Designing an antibody against a bacterial response regulator

Let us begin with the surface that the antibody covered. The target was a response regulator from Alphaproteobacteria, and the site ran along one of its helices and onto the neighbouring loops. The helix offered a nonpolar stretch of methionine, isoleucine, valine and leucine side chains, with acidic residues at either end and a proline-containing segment alongside.

The target sequence was: MRVLIVEDEIMVAMLVEDLLTDLGCDVTGPAVSAETAVEAARSELVDFALLDVNLDGGTSFAAADVLRERGVPFAFVTGYGDQGVRPDLRDAPILSKPVDPRQLARTIAAAR

The starting antibody Fv was: VH: QVQLVQSGAEVKKPGSSVKVSCKASGYTSIFPIISWVRQAPGQGLEYLGIITSLGRRTNYNEKFKGRVTITADKSTSTAYMELSSLRSEDTAVYYCARIELEYGPGGGWSFVWGQGTMVTVSS VL: DVVMTQSPLSLPVTLGQPASISCRSSQSLLSSDGNILLYWFQQRPGQSPRRLIYKASNRSSGVPDRFSGSGSGTDFTLKISRVEAEDVGVYYCMQWDSFPLTFGQGTKLEIK

Folding the sequences together gives this model.
Amino acid sequence: MRVLIVEDEIMVAMLVEDLLTDLGCDVTGPAVSAETAVEAARSELVDFALLDVNLDGGTSFAAADVLRERGVPFAFVTGYGDQGVRPDLRDAPILSKPVDPRQLARTIAAAR
Amino acid sequence: QVQLVQSGAEVKKPGSSVKVSCKASGYTSIFPIISWVRQAPGQGLEYLGIITSLGRRTNYNEKFKGRVTITADKSTSTAYMELSSLRSEDTAVYYCARIELEYGPGGGWSFVWGQGTMVTVSS
Amino acid sequence: DVVMTQSPLSLPVTLGQPASISCRSSQSLLSSDGNILLYWFQQRPGQSPRRLIYKASNRSSGVPDRFSGSGSGTDFTLKISRVEAEDVGVYYCMQWDSFPLTFGQGTKLEIK
């Protein structure tokens, strides 16, 4: 399972990459800005994406729109609960920061 | 409470290699990060590299140009740092640090440091 | 590389008086989630470093309340309201934003 990570904190990204690799995923990213997240969402061949809501230069919502148009499932990661997620995107899974390894594992299993 | 115990002091000749171990004892979180930092006598702290505890992700300080190799052995809860092609300026105390993401209000990254390993490079 | 610049590098202080240490980064350390990726470490003579302040302003457990951290973006300050003998040592700021991880040069605090 190929997973795109969108995350601007390098140590969080590194932890998440380690967890996803342990779950048998191939990790792409991290994309660290709103602009690069859209570029990655458009161009990368991935099966799933894990999106931090807030990025350098904006949010991940435009990237989420591109992924949805492509039929690629995704989940959000946020420190501000679901209120920080655009209402029409709240049907996607929303994980709390800091990322819980067991919640991430369940999210990945459900996407398989 | 987690403690980090590093291997003992070493005296090495220029051109050789040194491998320092860092063993965690006590309860550990599921996926910590292990960092290696050195301190030359009378000098500040210098980053060498990091490894995730599962050993799948590493980052190395480019300054060392591939002379540093960091590995982990999950079965013994031990991380290793090897520095090759030693020079006299590599004489330093080498520290490991276990870094964990703390959950809860005001969460951040905790740092638990080993006792340090003196490596002396002399001809 | 993100350059971390501390001042002063040597700080002789009269026992019981305040001390102030400045740290400046070459780029903003504020993440999109509002985390300030700056840490302060204390190294007492002959000891390993220990985390003193995390995320610019949060005291680690067991750190006396005479220590405080402040600042945002690129300019940060560590203050000791009333210096005690046990505060002798070297203080380092560290950025947690970008690889390679970088430290300030250190500030050696001494009692006059």
């Amino acid at each position: 399972m190929r997973v795109l990570i969108v995350e601007d904190e390098i140590m969080v990204a590194m932890l998440v990459e380690d967890l996803l690799t342990d779950l048998g995923c191939d990790v792409t990213g991290p994309a660290v800005s709103a602009e690069t997240a859209v570029e990655a969402a458009r161009s990368e061949l991935v099966d799933f994406a894990l999106l931090d809501v807030n990025l350098d230069g904006g949010t991940s919502f435009a990237a989420a729109d591109v992924l949805r148009e492509r039929g690629v499932p995704f989940a959000f990661v946020t420190g501000y609960g679901d209120q920080g997620v655009r209402p029409d995107l709240r049907d996607a899974p929303i994980l709390s920061k800091p990322v819980d390894p067991r919640q991430l594992a369940r999210t990945i299993a459900a996407a398989r | 409470q987690v403690q980090l115990v590093q291997s003992g002091a070493e005296v090495k000749k220029p051109g050789s290699s040194v491998k320092v171990s860092c063993k965690a004892s006590g309860y550990t979180s599921i996926f910590p990060i292990i960092s290696w930092v050195r301190q030359a006598p009378g000098q500040g702290l210098e980053y060498l590299g990091i490894i995730t505890s599962l050993g799948r992700r590493t980052n190395y300080n480019e300054k060392f140009k591939g002379r540093v190799t960091i590995t982990a052995d999950k079965s013994t809860s031990t991380a290793y740092m090897e520095l090759s092609s030693l020079r006299s300026e590599d004489t330093a105390v080498y520290y490991c640090a276990r870094i964990e993401l703390e959950y809860g209000p005001g969460g951040g990254w905790s740092f638990v440091w080993g006792q340090g390993t003196m490596v002396t490079v002399s001809s | 590389d993100v350059v971390m610049t501390q001042s002063p590098l040597s700080l002789p202080v009269t026992l019981g008086q305040p001390a102030s240490i400045s740290c400046r980064s070459s780029q903003s350390l504020l993440s999109s989630d509002g985390n300030i990726l700056l840490y302060w470490f204390q190294q007492r003579p002959g000891q390993s470093p220990r985390r003193l302040i995390y995320k610019a302003s949060n005291r680690s457990s067991g750190v006396p309340d005479r220590f405080s951290g402040s600042g945002s973006g690129t300019d940060f300050t560590l203050k000791i309201s009333r210096v005690e003998a046990e505060d002798v040592g070297v203080y380092y700021c560290m950025q947690w934003d970008s690889f390679p991880l970088t430290f300030g040069q250190g500030t050696k605090l001494e009692i006059k």

We will label antibody residues HC for heavy chain or LC for light chain, and unlabelled residues belong to the target. Numbering is sequential along each chain. All structures and binding effects here were computed, and would need experiments to confirm them. Each design was compared with the baseline, meaning the best design up to that point.

We start with LC S98T, in the third light-chain loop, where the serine only grazed Ile10. Predicted binding was essentially unchanged, and the baseline stood. Threonine made the same glancing contact, so its extra methyl group probably found little to do.

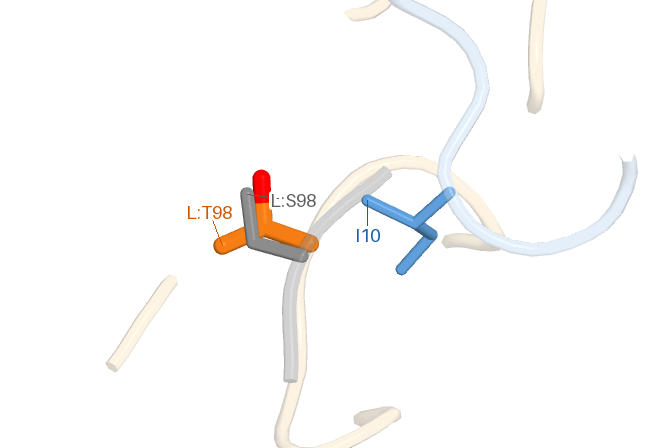
LC S98T is shown beside Ile10, with the old side chain in gray, the new one in orange and the target in blue. In every panel, a dashed line is a polar contact in that particular model; only those that persist from model to model count as bonds in the text.

The next design carried HC T52E, in the second heavy-chain loop. The threonine rested against Met14 and Asp18 and formed a hydrogen bond with the aspartate. This design was predicted to bind far worse and was set aside. It yielded no reliable bound structure, so we can only infer the cause: a longer, negatively charged side chain would probably crowd the helix and repel Asp18.

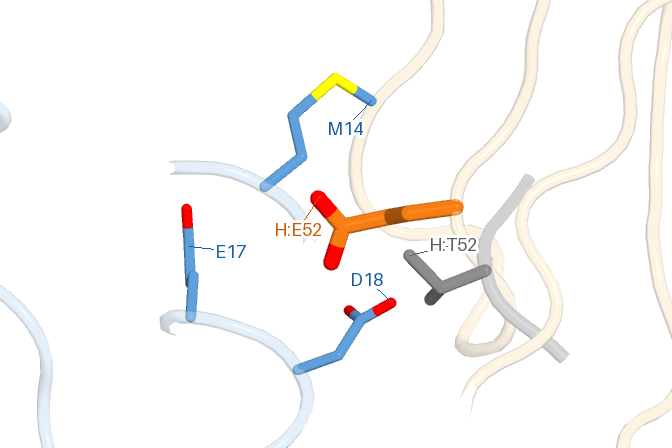
HC T52E is shown with target residues Met14, Glu17 and Asp18.

Further along that loop came HC R57S. The arginine lay against Met14 and Glu17, with a salt bridge to Glu17 and a hydrogen bond to Thr21. Predicted binding stayed about level, and the baseline kept its arginine. Serine retained only the Met14 contact. Perhaps the polar interactions brought little net benefit, as often happens when water competes for the same groups.

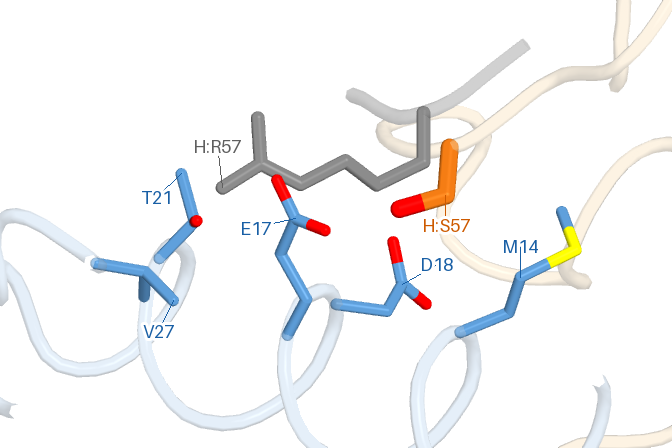
HC R57S appears with target residues Met14, Glu17, Asp18, Thr21 and Val27.

Back on the light chain, LC F99T replaced a third-loop phenylalanine that covered Ile10, Met11 and Met14. The mutation was predicted to diminish binding and was dropped. The complex could not be modelled with confidence, but a small, partly polar threonine would plausibly be a poor cover for this greasy patch.

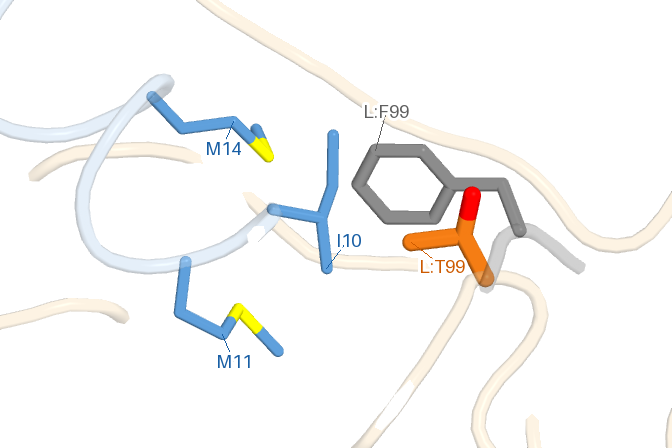
LC F99T is shown with target residues Ile10, Met11 and Met14.

Now consider HC I33L, in the first heavy-chain loop, where isoleucine touched Met11. The modelled interface improved, and this design became the baseline. Leucine also touched Met11, so the contacts alone did not explain the gain. The two side chains have the same size but branch at different carbons, and leucine's shape may simply have fitted more comfortably.

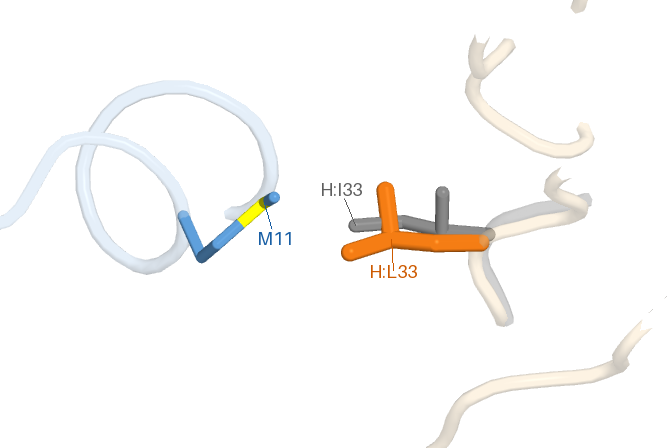
HC I33L is shown beside the target's Met11.

In the same loop, HC F31Y altered a phenylalanine that, in the new baseline, leaned on Leu19. There was no appreciable change in predicted binding, so phenylalanine stayed. Tyrosine reached Leu15, Leu19 and Pro101 and hydrogen-bonded to Asp22, while LC Ser32 lost a hydrogen bond to the backbone of Asp56. The added contacts may have been offset by that loss, or by the cost of stripping water from the hydroxyl.

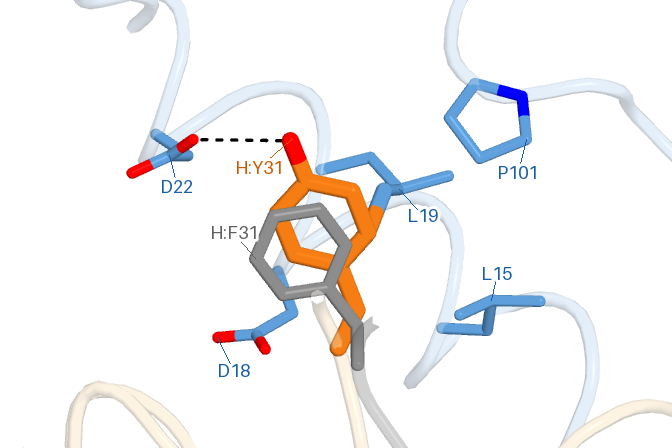
HC F31Y appears among target residues Leu15, Asp18, Leu19, Asp22 and Pro101.

With HC L54H we return to the second heavy-chain loop, where leucine lay across Asp18 and Asp22. The design was predicted to bind about as well as the baseline and did not replace it. Histidine kept both contacts and added a hydrogen bond to Asp18. Elsewhere, LC Ser32 traded a bond to the backbone of Asp56 for one to that of Asn54. A polar partner for these acids apparently offered no net advantage.

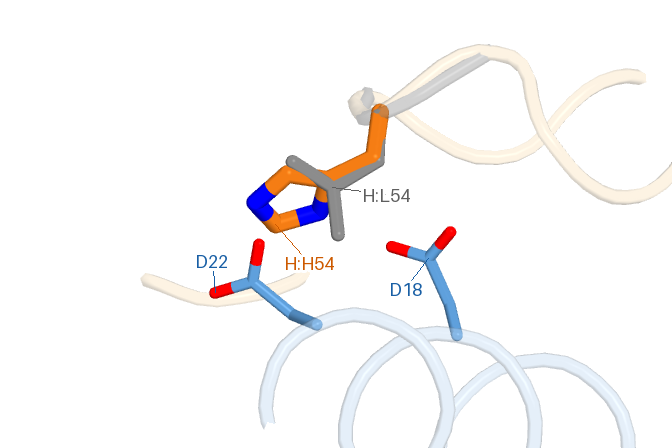
HC L54H is shown with target residues Asp18 and Asp22.

Next, LC F99K put lysine in place of the phenylalanine over Ile10, Met11 and Met14. Predicted binding was sharply reduced, and the mutation was discarded. Lysine held on to Ile10 alone. Other contacts shifted too, with HC Asn59 meeting Met14 and LC Ser31 no longer pressing against Glu9. The likely problem was a charge introduced beside a nonpolar patch, together with the loss of the ring that had covered it.

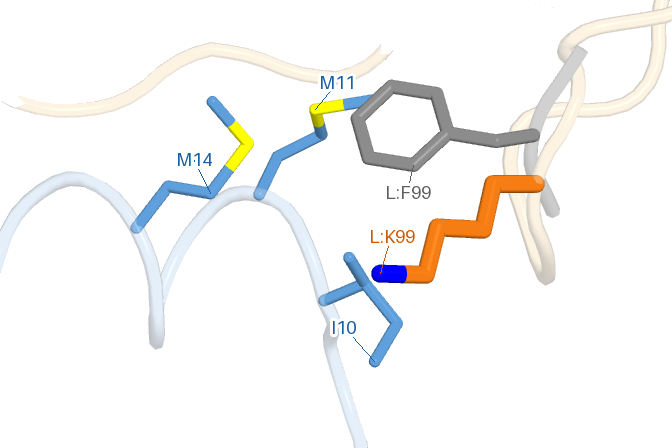
LC F99K is shown with target residues Ile10, Met11 and Met14.

What about LC F99L, which removed the same ring from the same patch? This time predicted binding was effectively unchanged, and the baseline remained. Leucine contacted Ile10 and Met11, though not Met14. Taken with threonine and lysine, it suggested that this position needed a sizeable hydrophobic side chain, but not necessarily an aromatic one.

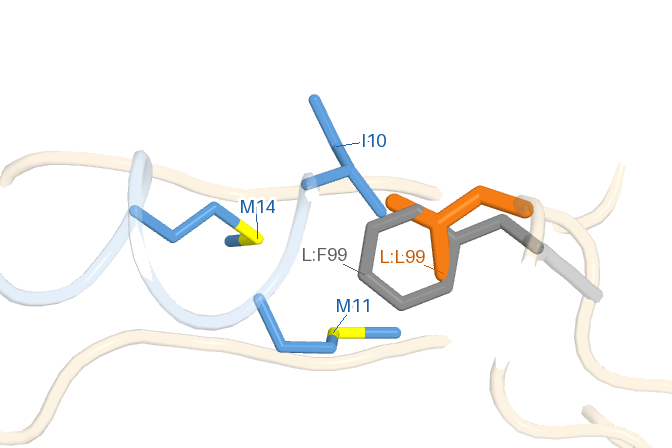
LC F99L appears beside target residues Ile10, Met11 and Met14.

HC L54R revisited the leucine lying on Asp18 and Asp22. The modelled interface neither improved nor deteriorated noticeably, and leucine was retained. Arginine touched both aspartates and formed a salt bridge with Asp22. Since leucine, histidine and arginine fared alike, contact with this part of the helix seemed to be possible with quite different chemistries, and matching its charge earned nothing extra.

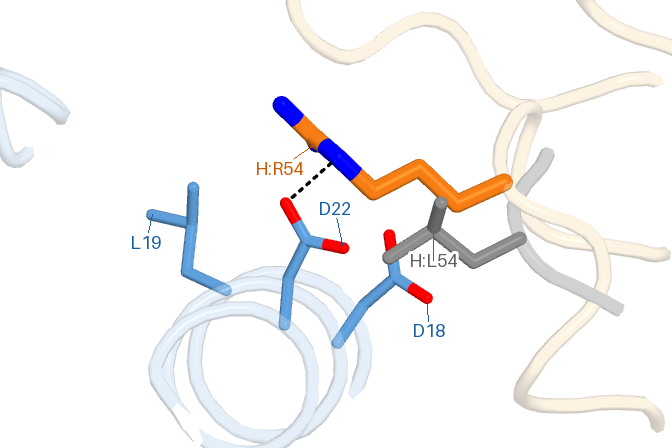
HC L54R is shown with target residues Asp18, Leu19 and Asp22.

Then came HC F31N, at the phenylalanine that leaned on Leu19. Predicted binding held roughly steady, leaving the baseline in place. Asparagine only brushed Leu15, Leu19 and Pro101, and LC Ser32 again lost its bond to the Asp56 backbone. The contacts did not explain why this cost so little, but the ring was apparently dispensable in this baseline.

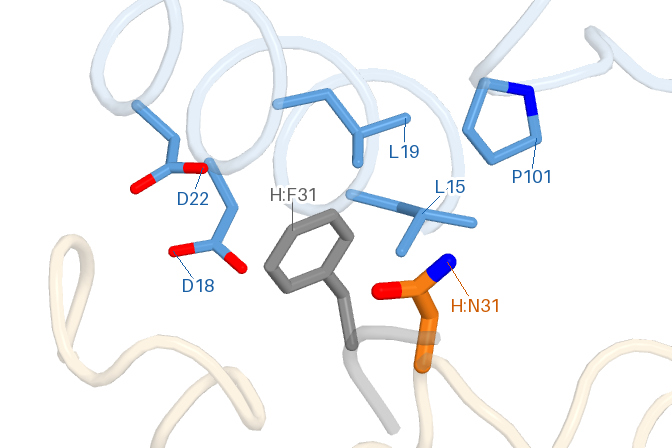
HC F31N appears among target residues Leu15, Asp18, Leu19, Asp22 and Pro101.

In the third light-chain loop, LC W96I exchanged a tryptophan that sat against Met11. The mutation was predicted to boost binding, and it joined HC I33L in the baseline. Isoleucine still touched Met11, but the packing around that methionine was rearranged: HC Ile99 came into contact with it, while HC Ile50 and LC Phe99 let go. A smaller hydrophobic side chain may have allowed Met11 to settle more snugly between the two chains.

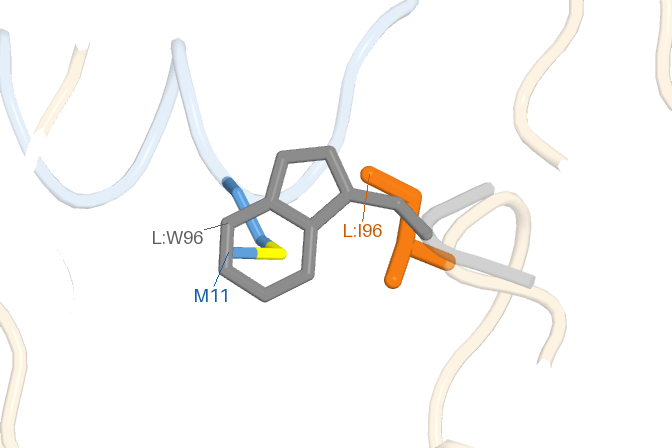
LC W96I is shown beside the target's Met11.

We turn to the third heavy-chain loop for HC L101P, where leucine contacted Leu15 and Pro98. The design was predicted to bind much as before and was not carried forward. Proline kept both contacts, which suggested that its compact ring supplied enough nonpolar surface and that the loop tolerated a stiffer backbone.

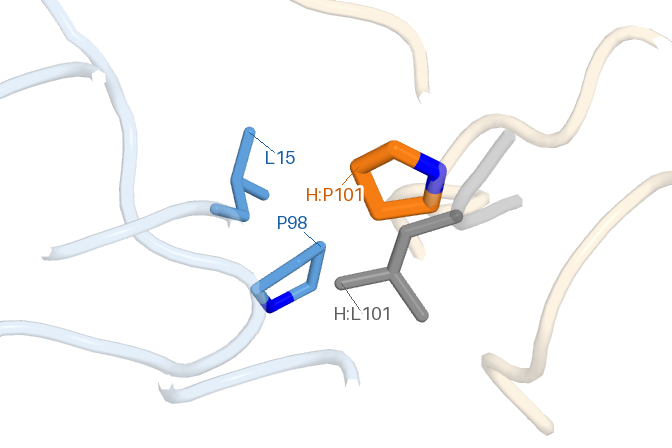
HC L101P is shown with target residues Leu15 and Pro98.

LC S32Y lay in the first light-chain loop. The serine nestled against Asn54 and Leu55, hydrogen-bonding to Asp8 and to the backbone of Leu55 and Asp56. Predicted binding was about the same, so serine stayed. Tyrosine gave up those bonds, but lay along Asn54, Leu55 and Asp56 and bonded to the Asp56 side chain. One set of interactions seemed to substitute for the other.

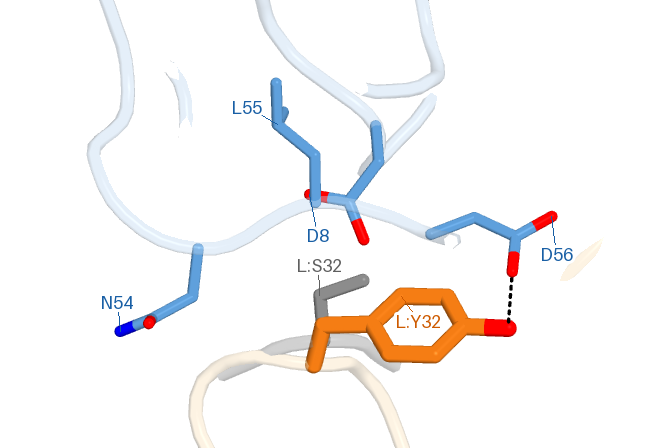
LC S32Y appears with target residues Asp8, Asn54, Leu55 and Asp56.

HC P32Y changed a proline in the first heavy-chain loop that had no consistent contact with the target. Predicted binding improved, and the mutation was added to the baseline. The tyrosine itself only skimmed Leu15, but look at its neighbours: HC Ile30 now reached Pro101, and HC Phe31 gained Val16 and Val99. The benefit was therefore probably indirect, with the exchange letting the loop lie closer against the target.

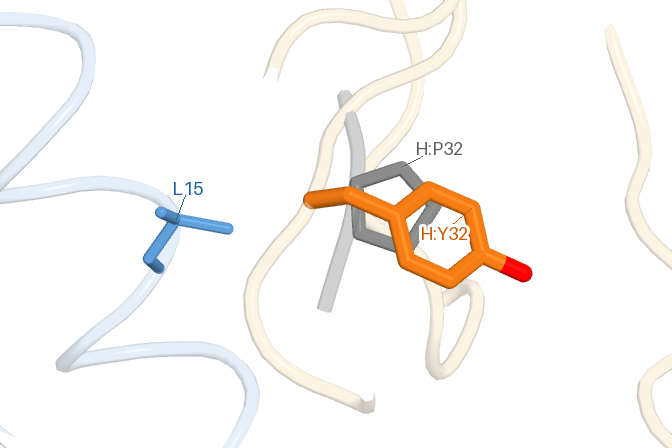
HC P32Y is shown beside the target's Leu15.

HC W109Q replaced a tryptophan in the third heavy-chain loop that spanned Met11, Val12 and Leu15. The modelled interface deteriorated, and tryptophan was kept. Glutamine made no lasting contact with the target. HC Leu101 took up contacts with the vacated patch, while HC Phe31 lost Val16, Val99 and Pro101. The broad indole ring probably provided nonpolar cover that neither an amide nor a shifted leucine could match.

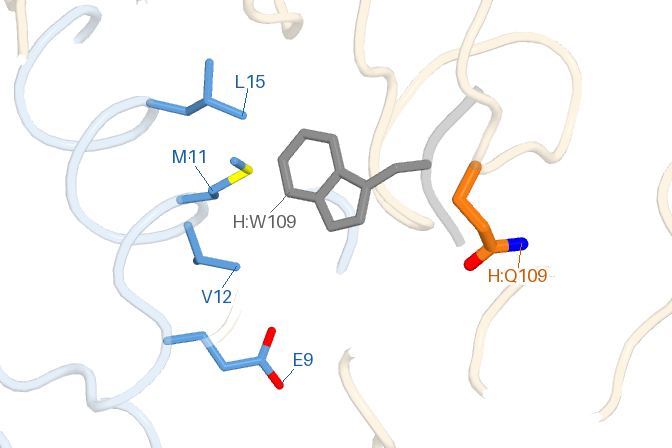
HC W109Q is shown with target residues Glu9, Met11, Val12 and Leu15.

The best design overall thus combined HC I33L, LC W96I and HC P32Y. It was predicted to bind far better than the start, and its interface was modelled with confidence.

Its sequence was: VH: QVQLVQSGAEVKKPGSSVKVSCKASGYTSIFYLISWVRQAPGQGLEYLGIITSLGRRTNYNEKFKGRVTITADKSTSTAYMELSSLRSEDTAVYYCARIELEYGPGGGWSFVWGQGTMVTVSS VL: DVVMTQSPLSLPVTLGQPASISCRSSQSLLSSDGNILLYWFQQRPGQSPRRLIYKASNRSSGVPDRFSGSGSGTDFTLKISRVEAEDVGVYYCMQIDSFPLTFGQGTKLEIK

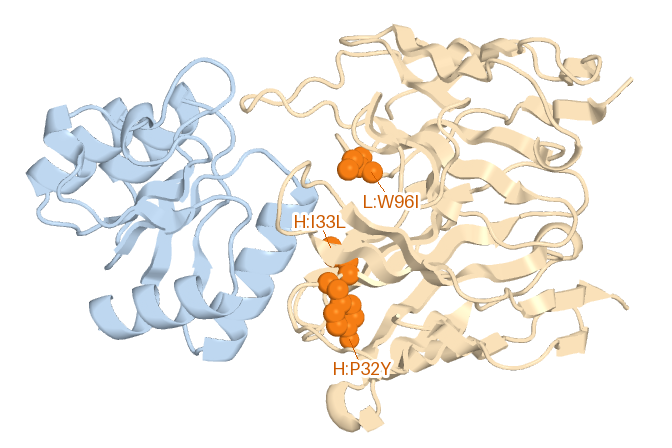
The whole final complex is shown with the target in pale blue, the antibody in pale orange and the side chains changed by HC P32Y, HC I33L and LC W96I as orange spheres.

So what did this target want from a binder? Above all, the predictions favored well-fitted hydrophobic cover for the helix from Ile10 to Leu15. That meant leucine at HC 33 and isoleucine at LC 96 against Met11, tryptophan at HC 109, and phenylalanine or leucine at LC 99. Fit seemed to count for more than sheer size. They also favored tyrosine over proline at HC 32, probably for its effect on the surrounding loop.

Around that core, the best model placed the small, neutral HC Thr52 against Asp18, arginines near Glu17 and Asp22, and polar light-chain residues near Asp8 and Glu9. Extra hydrogen bonds or salt bridges from HC 31 or HC 54 brought no clear predicted gain, and HC 57 and LC 32 tolerated the substitutions tried. What the predictions argued against was an acidic side chain at HC 52, facing Asp18, and polar or charged replacements at LC 99 and HC 109, over the nonpolar face of the helix.